User: What surface of the target, oxaloacetate decarboxylase from Bacillota, does this nanobody cover?

Target: MNQYEVEIDGKLYRVTIEEISENERTEPKNNNNNENNAQQQQASPSTEQAQPAPAPSSGSGQNVTAPMPGNIFKVLAQPGQSVKEGETVVVLEAMKMENEIVAPADGTISAVHVKEGQSVEADDVLFEL

Starting nanobody: QVQLVESGGGSVQAGGSLRLSCVASGDIYHINRFGWFRQAPGKEREGVAALLVETGTPYYADSVKGRFTVSLDNAKNTVYLQMNSLKPEDTALYYCAALVYTPYSSGSRVLYVYWGQGTQVTVSA

Expert: It covers a patch of strands and loops that mixes hydrophobic and charged side chains. All structures and binding effects here are computed predictions, not laboratory measurements. Numbering is sequential along each chain, with no antibody scheme. Edits always change the nanobody and are made on the template, the best design so far.

User: The starting nanobody has no reliable pose, so no contacts can be assigned. How is L99I+P103Y+V110N, in CDR3, predicted to bind by comparison?

Expert: More tightly, and it becomes the template. I99 rests on target M68, and N110 grazes target V102. Y103 lies against target K11 and Y13 and hydrogen-bonds backbone to backbone with target L12. Removing proline may ease that strand-like pairing, though no edit is tested alone.

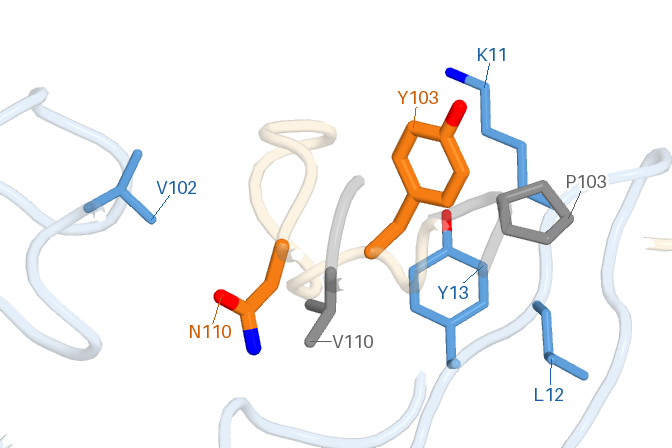
P103Y and V110N near target K11, L12, Y13 and V102, with old side chains gray (overlaid on the new pose), new ones orange and target residues blue. The close-ups each come from a single predicted structure, whose polar contacts are dashed; the text follows the consensus of the predictions, so the two can differ.

User: T102 in CDR3 touches target L12 and R14. True or false: T102I weakens predicted binding.

Expert: False; it improves, and the edit is kept. I102 retains both contacts and adds target Y13, probably because a larger, nonpolar side chain covers this strand better. Binder N110 also gains a hydrogen bond to the backbone of target V102.

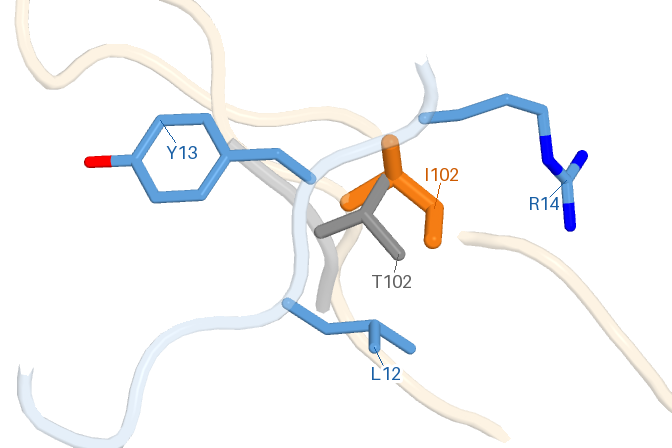
T102I beside target L12, Y13 and R14.

User: H30 in CDR1 hydrogen-bonds to target E7 and touches L12. In CDR3, Y112 meets target R14, and V113 meets P67 and M68. Which way does H30S+Y112E+V113G move predicted binding?

Expert: Downward, so the template stays. S30 loses steady contact, while E112 and G113 only brush target P67. Lost packing is a plausible cause, but the blame cannot be divided.

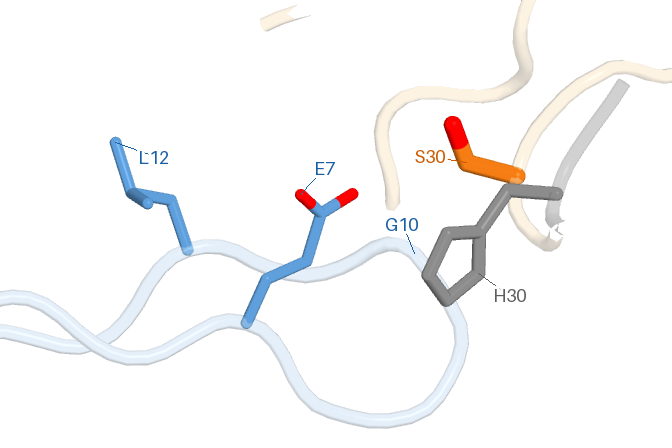
H30S near target E7, G10 and L12.

User: L52 in CDR2 has no steady target contact. Is L52K a predicted improvement?

Expert: No, a regression. K52 makes no steady contact either, yet binder S106 and Y114 lose hydrogen bonds to target E85 and E5. The contacts leave this indirect effect unexplained.

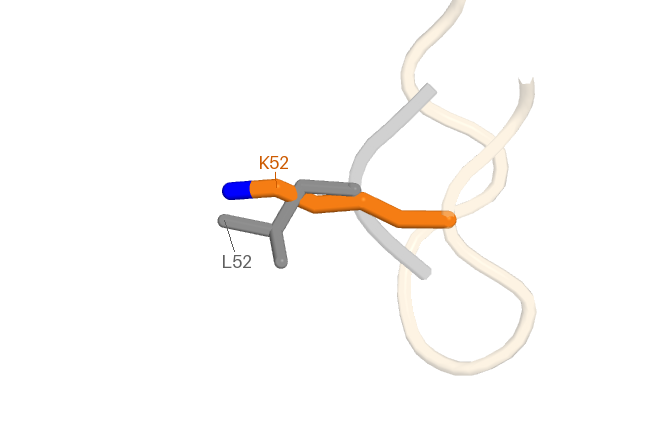
L52K, with no target residue close enough to draw.

User: I99 rests on target M68, and V100 grazes target L12. How does I99F+V100R compare with the template?

Expert: It is expected to bind more weakly. F99 adds target M95, and R100 forms a salt bridge with target E5. However, binder D62 loses its bridge to target K96, and binder S105 its hydrogen bond to target E85. Those losses may outweigh the gains.

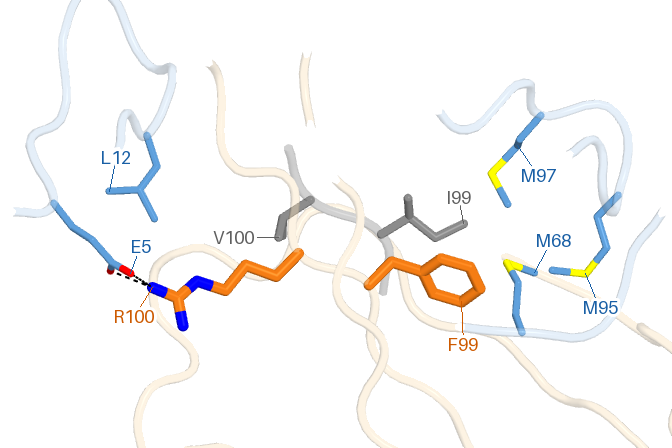
I99F and V100R among target E5, L12, M68, M95 and M97.

User: H30 contacts target E7 and L12, while N110 touches target I101 and bonds to the V102 backbone. True or false: H30S+N110D lowers predicted binding.

Expert: True, by a lot. Both hydrogen bonds disappear: S30 only skims target E7 and G10, and D110 merely leans on target V102. Aspartate lacks asparagine's side-chain donor, which may explain part of the drop.

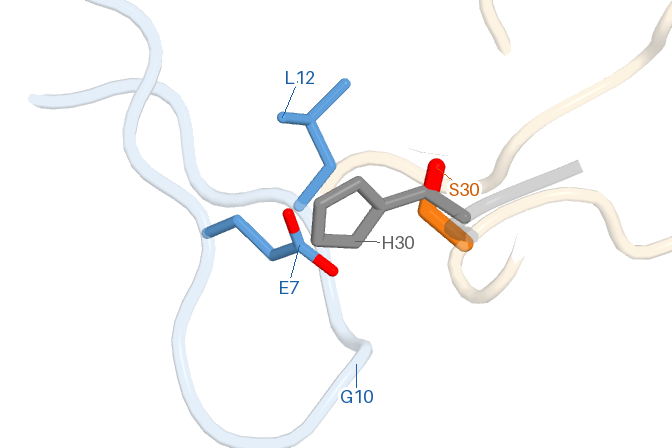
H30S beside target E7, G10 and L12.

User: With H30 on target E7 and L12, and Y112 on target R14, what direction is predicted for H30G+Y112E?

Expert: Steeply downward. Neither new residue holds a steady contact, so glutamate finds no salt bridge with target R14. Removing two rings probably leaves this strand poorly covered.

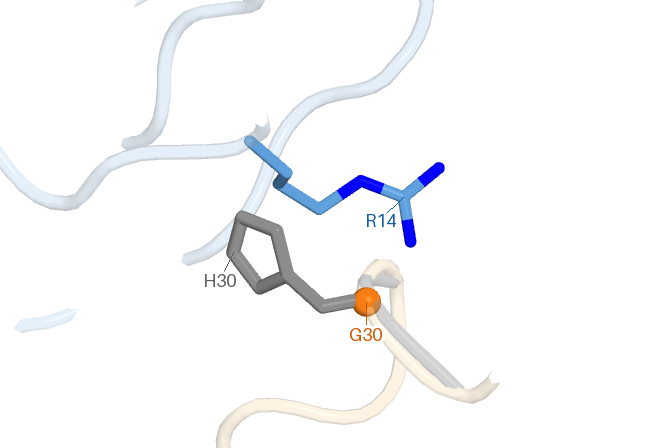
H30G, with target R14 drawn and the old binder overlaid on the new pose.

User: V100 only grazes target L12. Does V100R alone improve predicted binding?

Expert: No, it is a large regression. R100 pairs with target E5 but also sits near the positive target R14, and binder S105 again loses its bond to target E85. Repulsion or bulk may cancel the value of the salt bridge.

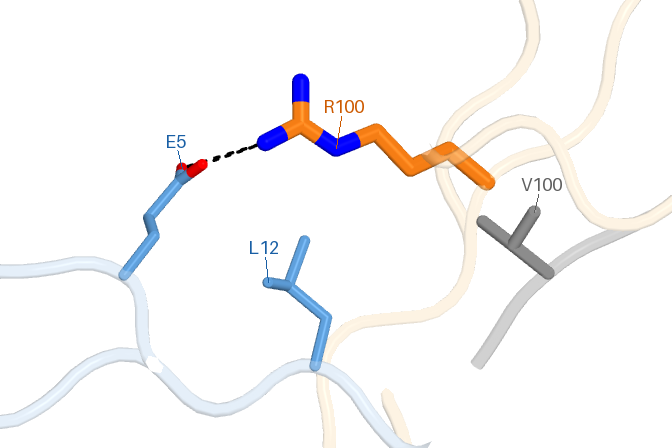
V100R near target E5 and L12.

User: I99 touches target M68, and S108 in CDR3 touches target G86. How does I99F+S108G fare?

Expert: It is predicted to bind more tightly and becomes the template. F99 spans target M68 and M97, G108 eases away from target G86, and binder S106 gains a bond to the backbone of target E85. Aromatic rings suit methionines, and glycine may relax the loop; either could be responsible.

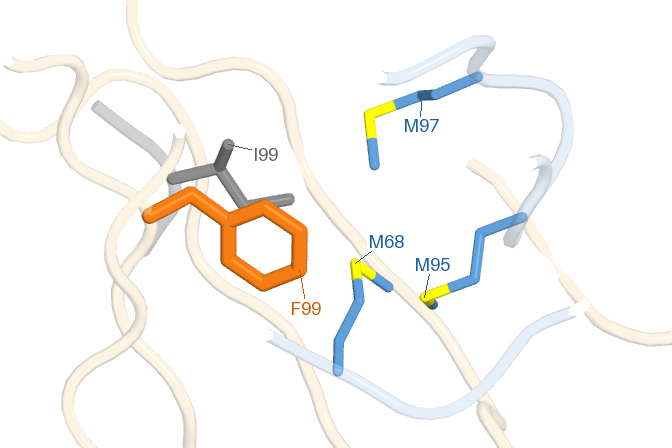
I99F among target M68, M95 and M97.

User: R33 in CDR1 lies against target M97, and N110 bonds to the backbone of target V102. True or false: R33Y+N110E reduces predicted binding.

Expert: True, severely. No reliable pose remains, so new contacts cannot be read. Like aspartate, glutamate at 110 cannot donate a side-chain hydrogen bond, but Y33 could also be responsible.

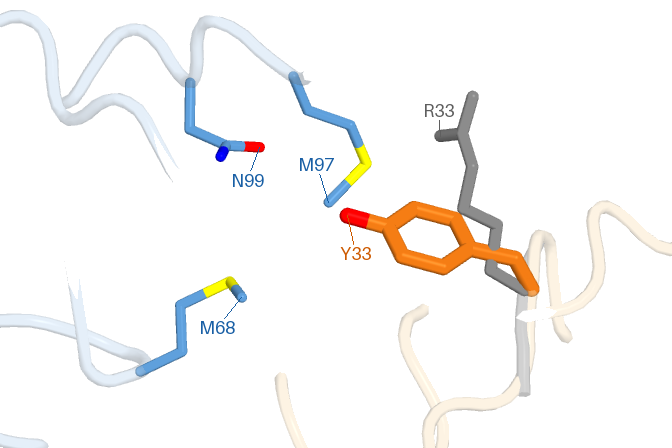
R33Y overlaid on the template's pose, near target M68, M97 and N99.

User: In CDR3, Y101 brushes target L12 and N99, and L111 rests on target P67. Which way does the prediction go for Y101K+L111W?

Expert: Far downward. K101 has no steady partner, while W111 reaches target P67, M68 and N99. The pose shifts, and binder H30 leaves target E7. Tryptophan's bulk may displace the nanobody, though losing the tyrosine could matter too.

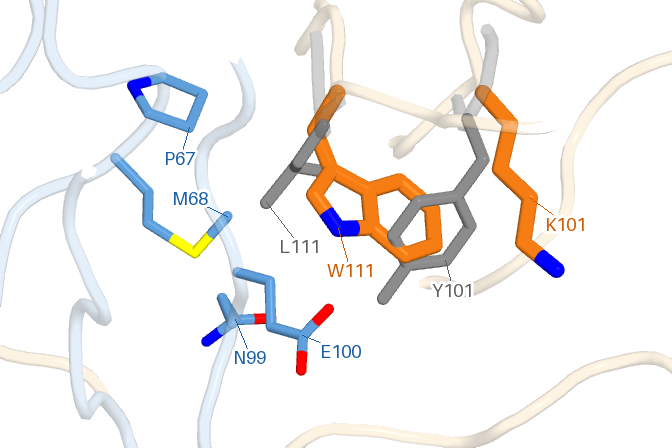
Y101K and L111W near target P67, M68, N99 and E100.

User: R33 touches target M97, and Y59 in CDR2 touches target M95 and K96. Is R33W+Y59D expected to be an improvement?

Expert: No, a major setback. W33 covers target M68 and M97, and D59 forms a salt bridge with target K96, but binder F99 loses target M97. Tryptophan may crowd the methionines, or aspartate may be a poor substitute for a ring beside them.

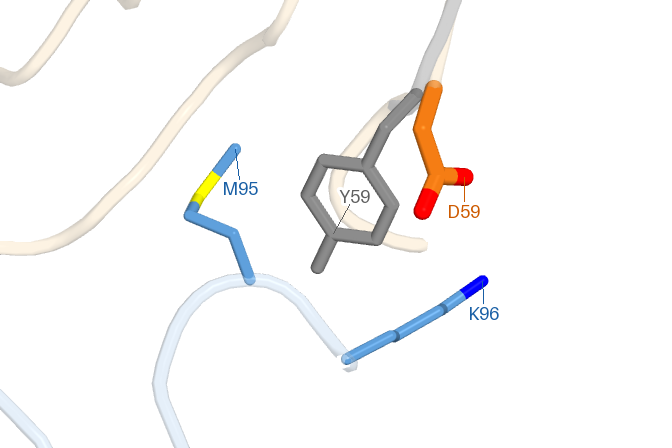
Y59D near target M95 and K96, with the old binder overlaid on the new pose.

User: A50 in CDR2 grazes target M95, Y103 lines target K11 to Y13, and L111 meets target P67. How does A50W+Y103E+L111V compare?

Expert: Predicted binding is much weaker, with no dependable pose. Crowding at 50 and lost packing at 103 or 111 are all possible causes.

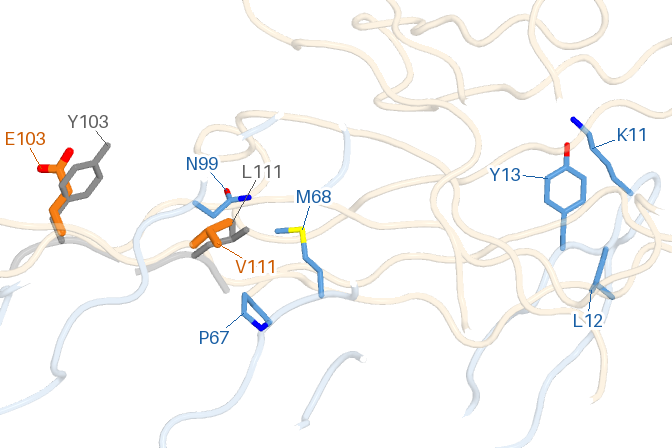
Y103E and L111V with target K11, L12, Y13, P67, M68 and N99.

User: Y103 lines that same strand, and N110 bonds to target V102. True or false: Y103S+N110Y is predicted to bind less well.

Expert: True, far less well, and again no pose can be trusted. Serine is probably too small to cover target K11 and Y13, and tyrosine may not fit where asparagine does. Their effects cannot be separated.

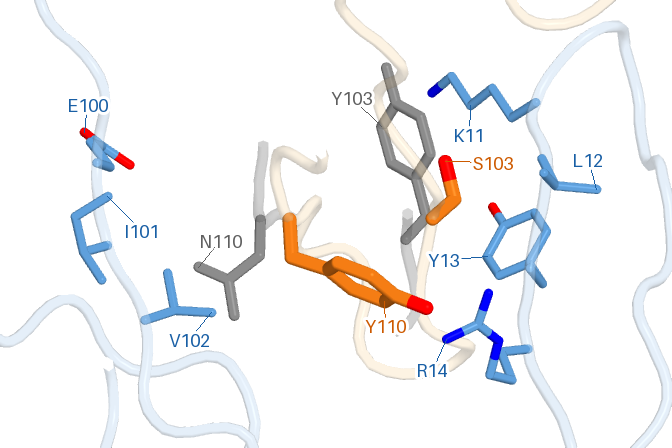
Y103S and N110Y overlaid on the template's pose, near target K11 to R14 and E100 to V102.

User: T55 in CDR2 has no steady contact, and V113 touches target P67. What direction is predicted for T55D+V113A?

Expert: Upward, giving a new template. D55 has no steady partner, and A113 only skims target P67. Elsewhere, binder D62 regains its bridge to target K96, R33 bonds to target N99, and Y59 moves onto target M97. The benefit seems indirect, perhaps a resettling of the interface.

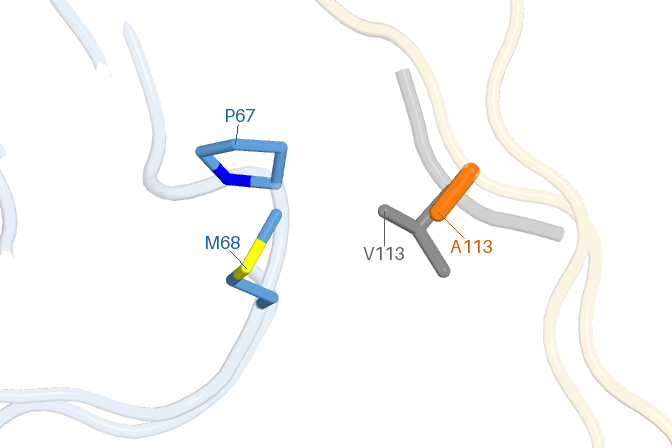
V113A near target P67 and M68.

User: In CDR1, I28 and N32 lack steady contacts, while R33 bonds to target N99. Does I28T+N32D+R33I improve predicted binding?

Expert: No; it is about level, so the template stays. T28 and D32 also lack steady contacts, and I33 settles on target M97. Hydrophobic packing may compensate for the lost hydrogen bond.

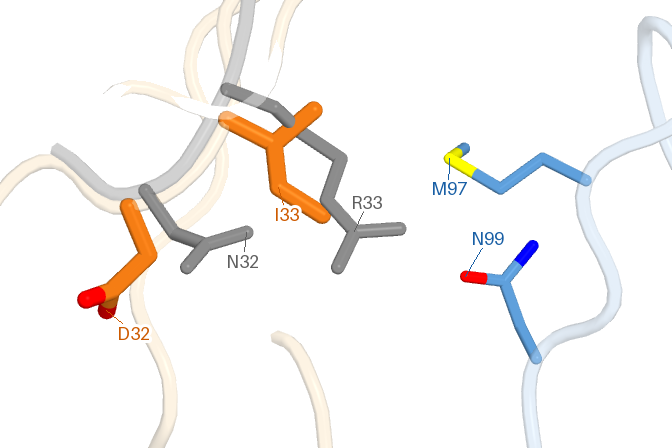
N32D and R33I near target M97 and N99.

User: R33 bonds to target N99, and Y112 lies on target R14. How does R33I+Y112E compare?

Expert: Predicted binding is about the same, and the edits are not kept. I33 meets target M97, and E112 hydrogen-bonds to target Y13. The pose shifts, and binder H30 loses target E7 and L12, so those contacts appear replaceable in this arrangement.

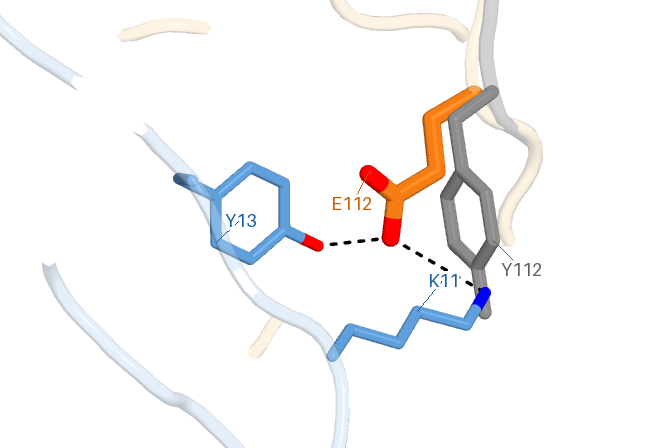
Y112E near target K11 and Y13, with the old binder overlaid on the new pose.

User: Which design is best overall, and what does this target want?

Expert: The best carries T55D+L99F+T102I+P103Y+S108G+V110N+V113A. It has a confidently modelled interface and is predicted to bind far better than the start.

Best design: QVQLVESGGGSVQAGGSLRLSCVASGDIYHINRFGWFRQAPGKEREGVAALLVEDGTPYYADSVKGRFTVSLDNAKNTVYLQMNSLKPEDTALYYCAAFVYIYYSSGGRNLYAYWGQGTQVTVSA

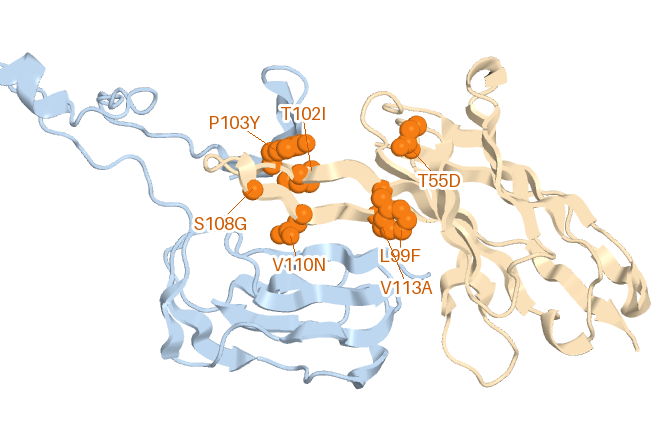
The final complex, with the target pale blue, the nanobody pale orange and side chains that differ from the start as orange spheres.

The predictions favor hydrophobic cover of target K11 to R14 by binder I102 and Y103, with backbone pairing at 103. Only the isoleucine's benefit is shown in isolation. Binder F99, F37, A50 and Y59 supply nonpolar surface for target M68, M95 and M97, and L111 covers target P67.

Among polar contacts, they favor a compact donor, asparagine, at binder 110 for the backbone of target V102. Binder S105 and S106 bond to target E85, D62 pairs with target K96, and H30 bonds to target E7. Every design replacing H30 fares worse, though always alongside other edits.

They disfavor arginine at binder 100 and lysine at 52. Designs with tryptophan at 33, 50 or 111, or without Y103 or N110, also do poorly, with the blame shared among edits. At 33, arginine or isoleucine appears acceptable. A new salt bridge or extra contact does not by itself promise tighter predicted binding.